Swapping residues in a minibinder against a cupin type-2 domain-containing protein

The target is a cupin type-2 domain-containing protein, or possibly one domain of it: MSSTAKPSCSVVRARHSYDGKQGLSYFEGIATETVGSTGLCMHVVTIPPGARAKAHLHEAHESAVYVLSGEARTWYGERLEQFADMKAGDMMYIPAGVPHLPANLSDAPCTAVIARTDPREQESVVLLPELDALAR

The starting design is a 67-residue minibinder with three helices: GLSEEEEAFERFRIRQMPTLKRKLAELERAYKNGEISEKEFKKKRKRILAHMEMVASGDPSILLQMI

This is the structural model for those sequences.
């Protein structure tokens, strides 16, 4: 029943520079913008030591996080009242619409893989600046 | 030229602004039509404007919101 073109597999090749830069690094990986995906994305992000995000949520889309190296803390909940600590090998599930704020409180970089049911990069992000001060 | 990470960041940043402008326009219309309270309008507008400022500044920390 598929209609016009037959789908095929593709590889997005890793760049070793994404782990070697001072500060933030980002590997776009899998998204509509790169491989034409229709139901998911998968990215790699490095969080520098001491860096923290702004509070945010992803509308209508679930996320999964896998820590490749280092460690991170994510505050979450409607008022960021809860938190989870992750280290290499751990996975975190973040439901659609749940506020969260990831941070790297350590002195070493944290590299994580992010998958989301939104096939486009970051179009579902909603910042929640009123919550930023609640993550202590 | 630019590294792959720098090119990805620029694509990420550029793509966000049209979406944010559309969301802001939709919010303003909803308020004018009486669909949301003034308190809700001000809160949501502040969220969108803060996001637009972050995009416009070019601050790479915006990548952390991918998580």
């Amino acid at each position: 029943m598929s209609s016009t073109a037959k789908p095929s597999c593709s590889v997005v090749r890793a760049r070793h520079s994404y782990d070697g830069k001072q500060g933030l690094s980002y590997f776009e990986g899998i998204a509509t913008e790169t491989v034409g995906s229709t139901g998911l994305c998968m990215h790699v992000v490095t969080i520098p030591p001491g860096a923290r995000a702004k509070a945010h949520l992803h509308e209508a889309h679930e996320s999964a996080v896998y820590v490749l190296s280092g460690e991170a803390r994510t505050w979450y909940g409607e008022r960021l009242e809860q938190f989870a600590d992750m280290k290499a090998g751990d996975m975190m599930y973040i439901p659609a619409g749940v506020p969260h704020l990831p941070a790297n409180l350590s002195d070493a970089p944290c590299t994580a893989v992010i998958a989301r049911t939104d096939p486009r990069e970051q179009e579902s992000v909603v910042l929640l600046p009123e919550l930023d001060a609640l993550a202590r | 030229g630019l590294s792959e990470e720098e090119e990805a960041f620029e694509r990420f940043r550029i793509r966000q602004m049209p979406t944010l402008k559309r969301k802001l326009a939709e919010l303003e219309r909803a308020y004018k039509n009486g669909e949301i309270s003034e308190k809700e309008f001000k809160k949501k507008r502040k969220r969108i404007l803060a996001h637009m400022e972050m995009v416009a500044s070019g601050d790479p920390s915006i990548l952390l919101q991918m998580i």

The site is mostly strands and loops. Binder helix 1 faces target E28, E33, E121 and Q122, while helix 2 lies along target V125 to E130. Helix 3 and the terminal I67 reach a set of strands bearing target L24, Y26, H43, H56, H58, H100 and R116.

All structures and binding effects here are computed, not measured. Each trial starts from the best design so far, which I call the parent. Swaps are always in the binder, and I label target residues as such.

Trial 1, Q65L, yields a binder predicted to grip the target more firmly than the parent. In helix 3, glutamine hydrogen-bonds to the backbone of target K54 and touches target H56 and L127. Leucine gives up that bond and rests against target H56, V125 and L127. I infer that covering this greasy patch is worth more than the polar contact. Q65L is carried forward.

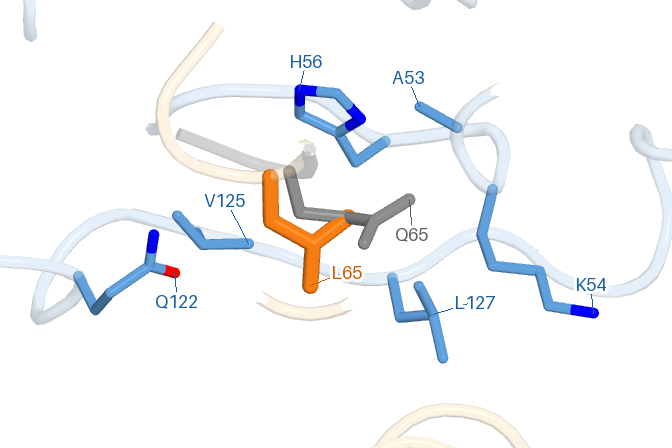
Q65L near target K54, H56, V125 and L127, with the old side chain gray, the new one orange and target residues blue. The close-ups each come from a single predicted structure, whose polar contacts are dashed; the text follows the consensus of the predictions, so the two can differ.

In trial 2, the R47L variant is predicted to bind far worse than the parent. From helix 2, arginine lies along target L127, L128 and P129 and forms a salt bridge with target E130. Leucine reaches only target P129, so both length and charge probably matter. R47 stays.

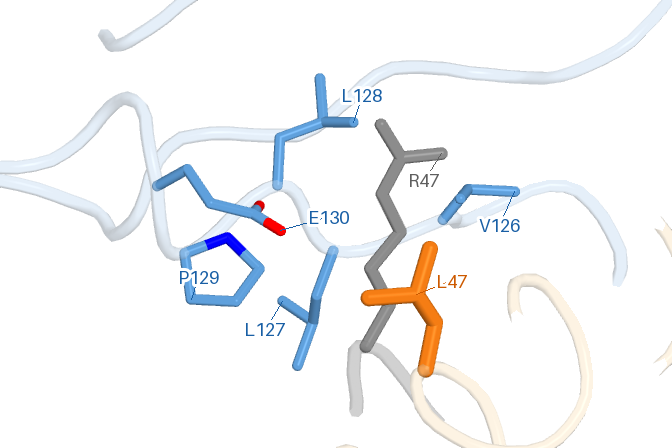
R47L beside target L127, L128, P129 and E130.

Trial 3 is M66L, which I read as a non-event for predicted binding. Leucine loses methionine's contact with target Q122, but still meets target Y26, H43 and V45 and keeps the backbone hydrogen bond to target R116. A similarly sized hydrophobe seems adequate. With nothing gained, the parent keeps M66.

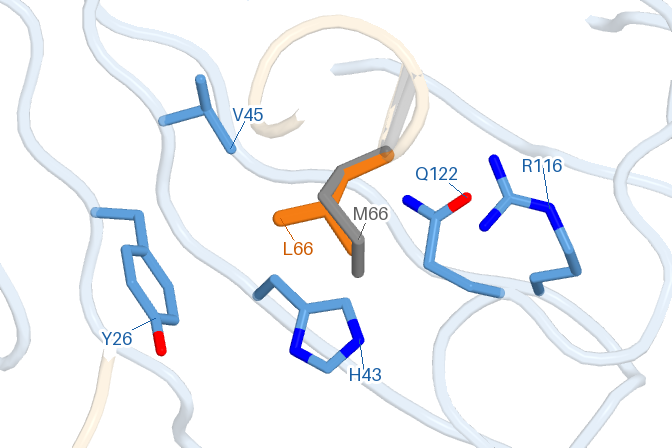
M66L among target Y26, H43, V45, R116 and Q122.

Trial 4 pairs Q16M with T19I, and as far as modelled binding goes, the pair is beneficial. Both sit in helix 1. Residue 16 touches target Q122 before and after, while isoleucine keeps threonine's contact with target E123 and adds target Q122. The backbone of binder M66 also gains a hydrogen bond to target H43. More nonpolar surface against the loop's side-chain carbons may help, though I cannot divide the credit. Both swaps join the parent.

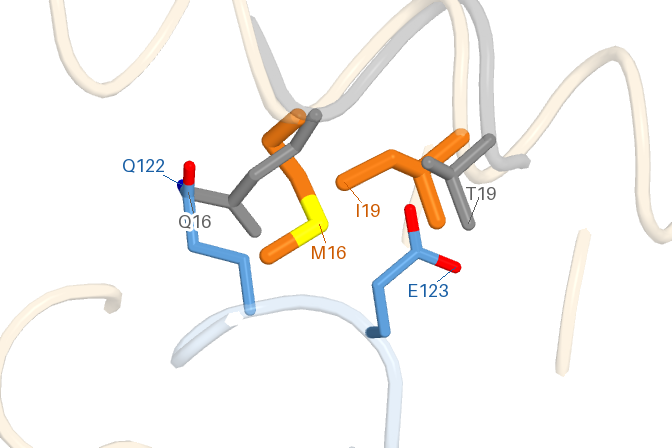
Q16M and T19I beside target Q122 and E123.

Trial 5, E35D with M54Q, gives a binder expected to hold the target less firmly than the parent. Residue 35 sits in a loop with no lasting target contact in either form. In helix 2, M54 leans on target K54 and L127, which glutamine only grazes. That lost packing is the likelier cause, although the pair does not isolate it. Neither swap is kept.

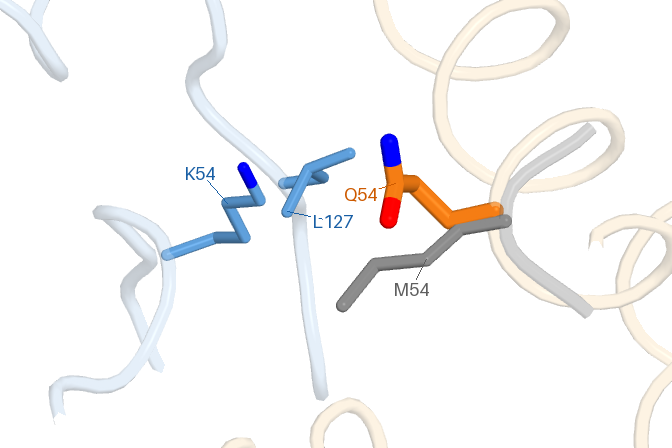
M54Q with target K54 and L127.

In trial 6, the variant with F12R and S61D binds worse than the parent in the prediction. F12, in helix 1, rests on target Y26 and Q122, and its backbone bonds to the latter. Arginine keeps target Y26 but trades target Q122 for salt bridges with target E28 and E121. Residue 61, in helix 3, hardly engages the target either way. The new charge pairs apparently cannot cover the losses, and both swaps are dropped.

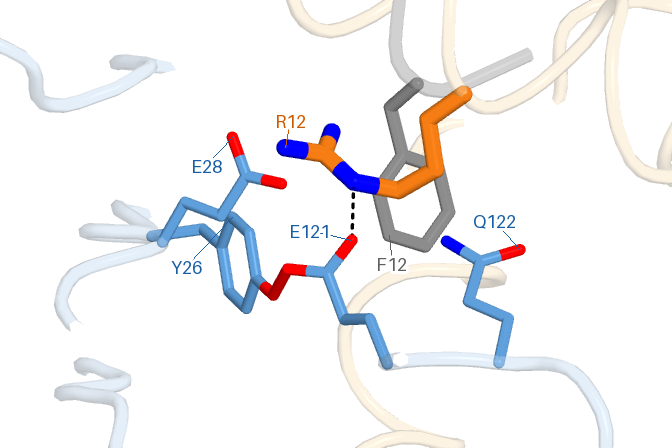
F12R with target Y26, E28, E121 and Q122.

Trial 7 combines I19V and L65N, and the way I see it, that is a loss for predicted binding. The shorter valine no longer reaches target Q122 and E123. Asparagine hydrogen-bonds to target H56 and the backbone of target K54, but leaves target V125 and L127. Either retreat from packing could explain the result. The parent stands.

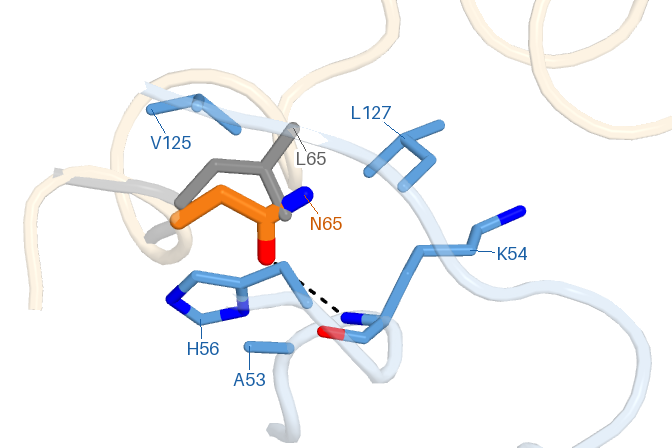
L65N among target K54, H56, V125 and L127.

Trial 8 is M54P, and for computed binding it is severely detrimental. Methionine's packing against target K54 and L127 shrinks to a brush with the lysine. Helix 1 contacts shift too, with binder F12 leaving target Y26. Proline lacks the amide hydrogen a helix needs, so I suspect it distorts helix 2 and changes how the binder sits. M54 stays.

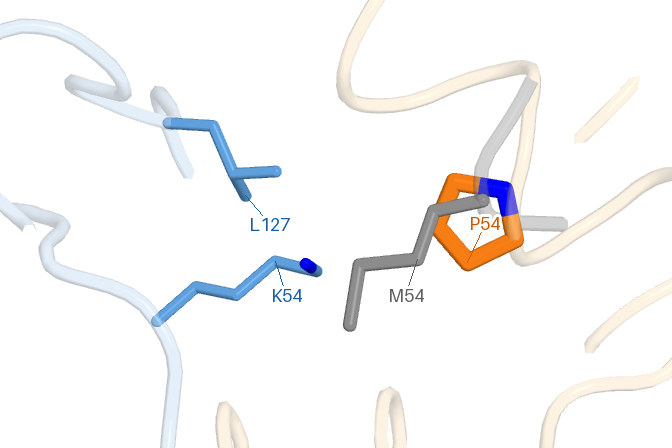
M54P beside target K54 and L127.

Trial 9, L65P with M66L, yields a far weaker predicted grip than the parent's. Proline loses leucine's contacts and merely skims target P102. Residue 66 ends up against target H56, without its backbone bonds to target H43 and R116. Since M66L alone is neutral in an earlier parent, I suspect proline of displacing the end of helix 3. Both swaps are discarded.

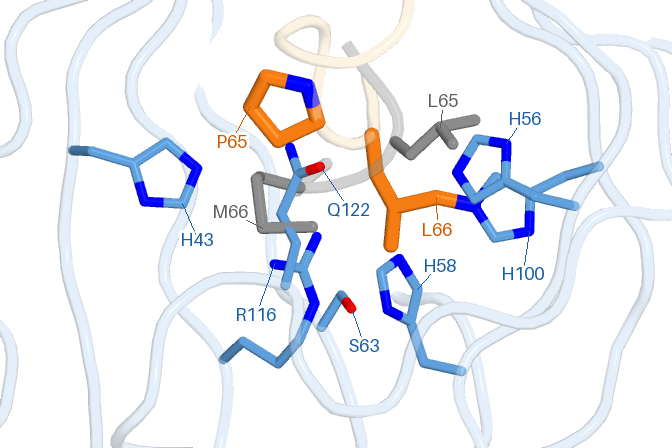
L65P and M66L near target H43, H56, H58 and R116, with the old binder laid onto the new pose.

In trial 10, the L65N and M66Y variant is expected to bind far worse than the parent. Asparagine again exchanges target V125 and L127 for a bond to the backbone of target K54. Tyrosine keeps the backbone bond to target R116 but loses target Y26 and H43, perhaps because its rigid ring fits poorly where methionine can bend. Neither is carried forward.

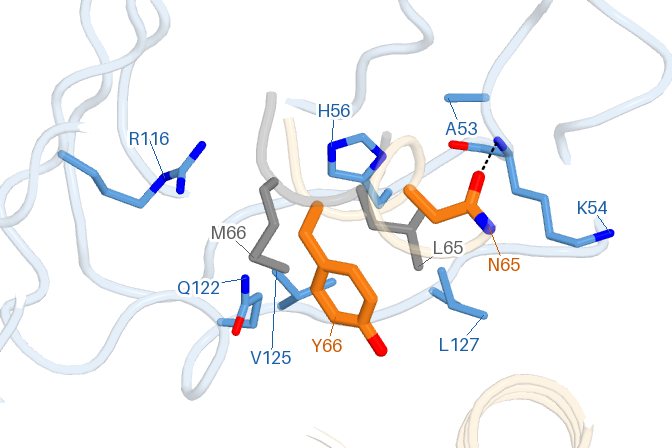
L65N and M66Y with target K54, H56, R116, Q122 and V125.

Trial 11 brings F12I and R47F, which I see as a large loss for modelled binding. Isoleucine touches target Q122 but misses target Y26. Phenylalanine at 47 lies against target L128, P129 and E130, but loses target L127 and cannot form a salt bridge. Both swaps may contribute, and the parent is unchanged.

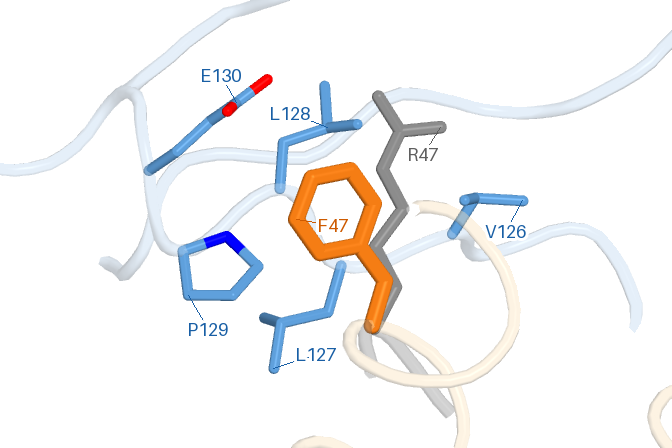
R47F along target L127, L128, P129 and E130.

Trial 12 joins F12R to L65E, and where predicted binding is concerned, the pair is strongly detrimental. Arginine pairs with target E121 and hydrogen-bonds to target Y26, but the backbone bond to target Q122 goes. Glutamate loses leucine's packing on target K54 and H56 while staying against target V125 and L127, where shielding a charge from water is probably costly. Neither swap is kept.

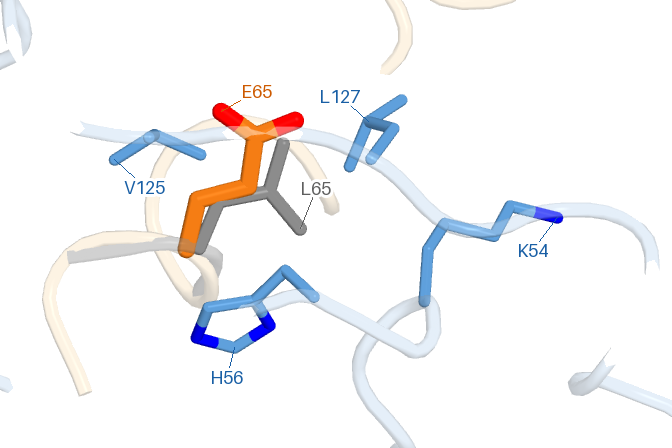
L65E among target K54, H56, V125 and L127.

Trial 13, M66W, produces a binder computed to grip less firmly than the parent. Tryptophan picks up target V45 and E121 but loses target V125 and the backbone bond to target H43. Binder F12 also comes off target Y26, and binder I19 off target Q122. My guess is that the bulky ring nudges helix 1 out of place. M66 stays.

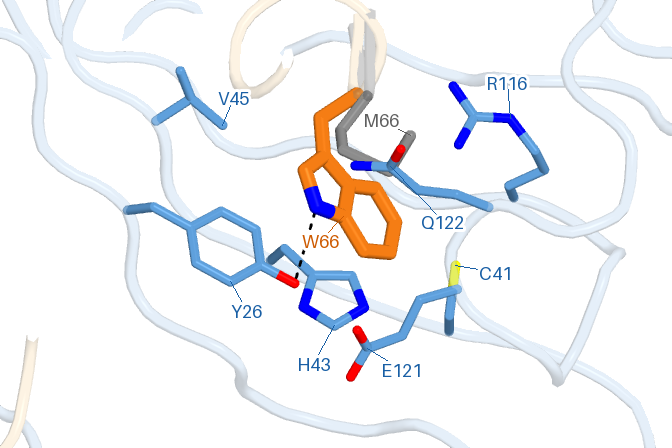
M66W with target Y26, H43, V45, R116, E121 and Q122.

In trial 14, the K23E variant is predicted to bind much worse than the parent. From helix 1, lysine hydrogen-bonds to the backbone of target E123 and V125, whereas glutamate finds no stable partner. It cannot donate to backbone carbonyls, and this acidic loop probably repels it. The parent keeps K23.

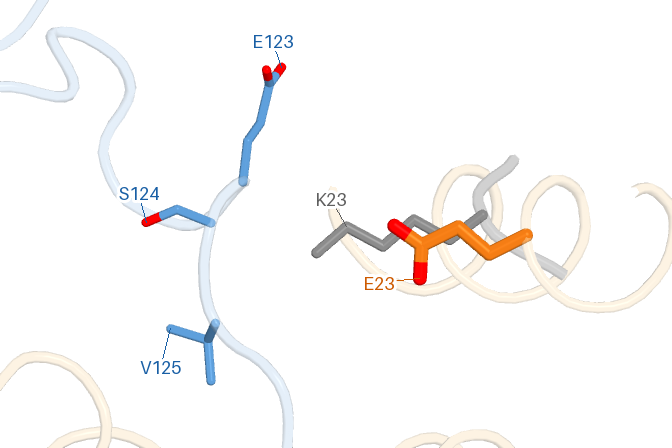
K23E beside target E123, S124 and V125.

Trial 15 is H51V, to my eye a large loss for computed binding. Histidine in helix 2 spans target V125 and L127, while valine reaches only the leucine. Binder K23 also loses its bond to target V125. Histidine may help seat this stretch of the target, and valine is a poorer helix former as well. H51 stays.

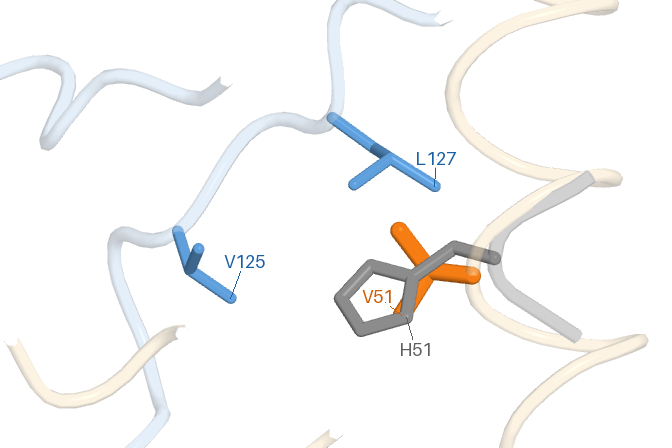
H51V with target V125 and L127.

Trial 16 is I19K, and as far as expected binding goes, it is detrimental. Lysine gains a salt bridge with target E123 but gives up isoleucine's contact with target Q122. Meanwhile binder R22 and K23 both lose their bonds to target E123, so the new charge seems to compete for a partner already in use. I19 stays.

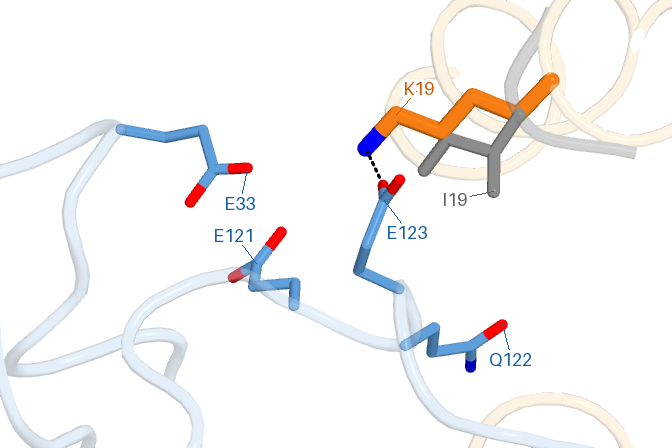
I19K near target E33, E121, Q122 and E123.

Trial 17, P18K, yields a binder predicted to hold the target more firmly than the parent. Neither residue makes a lasting target contact, and the only addition is binder R15 settling against target Q122, so the contacts explain little. Removing a proline may let helix 1 form more regularly. P18K is carried forward.

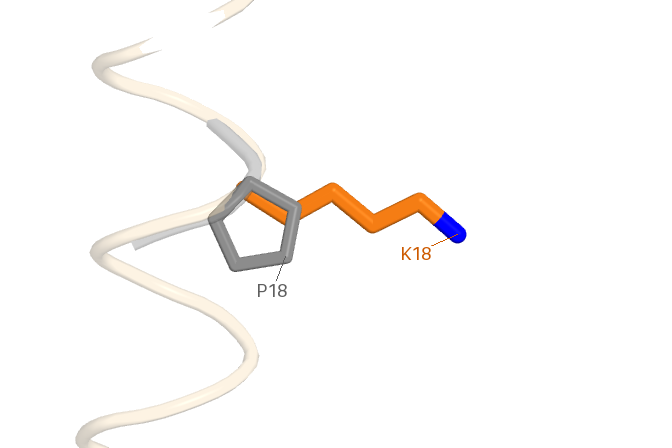
P18K, with no target residue close enough to be drawn.

In trial 18, the L63Y variant is modelled to bind about as well as the parent. In helix 3, leucine touches target Y18, L24 and Y26. Tyrosine keeps the last two and trades target Y18 for target S25, apparently an even exchange. The parent keeps L63.

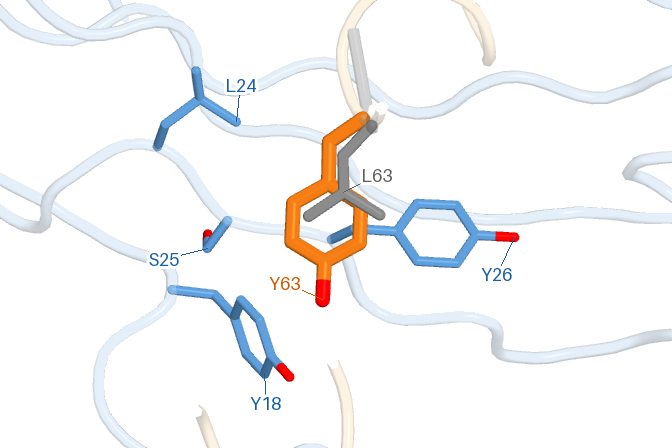
L63Y among target Y18, L24, S25 and Y26.

Trial 19 combines F12T and P60I, which I count as a loss for predicted binding. Threonine loses target Y26 and only grazes target Q122, while residue 60 in helix 3 moves from target Y18 to target L24. I suspect the missing aromatic ring, but neither swap is tested alone. Both are dropped.

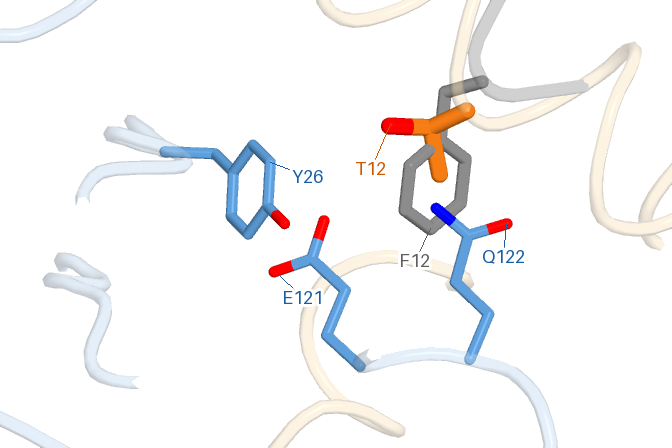
F12T with target Y26, E121 and Q122.

The best design overall comes from trial 17. It carries Q16M, P18K, T19I and Q65L, has a confidently modelled interface, and is predicted to bind far better than the start.

Its sequence is: GLSEEEEAFERFRIRMMKILKRKLAELERAYKNGEISEKEFKKKRKRILAHMEMVASGDPSILLLMI

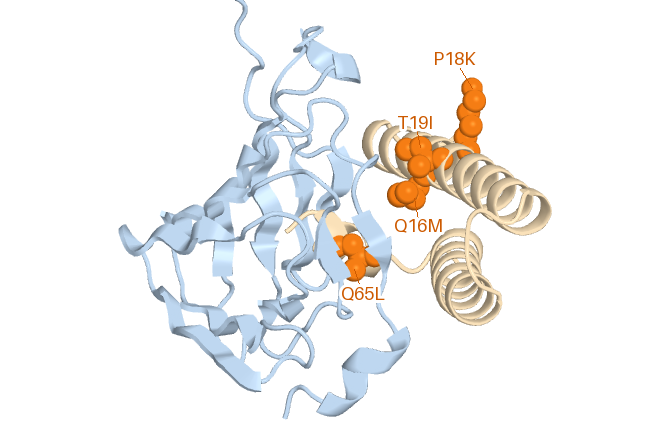
The final complex, with the target pale blue, the binder pale orange and the side chains that differ from the start as orange spheres.

For this target, the predictions favor a hydrophobic binder C-terminus whose backbone can hydrogen-bond to target H43, H56, H58, H100 and R116. That means leucine at binder position 65 against target V125 and L127, methionine or leucine at 66, and leucine or tyrosine at 63. Binder L64 and I67 are well engaged too, though never varied. On helix 2, they favor a long positive side chain at 47 to reach target E130, with H51 and M54 packing around target L127.

On helix 1, the predictions favor K23 as a donor to the target backbone, the nonpolar pair M16 and I19 against target Q122, and lysine over proline at 18. Phenylalanine at 12 also looks preferred, although every replacement comes with a second swap. They disfavor proline in the helices at 54 and probably 65, polar or charged residues at 65, large rings at 66, shorter side chains at 47 and 51, an acid at 23, and a new salt bridge that displaces existing bonds.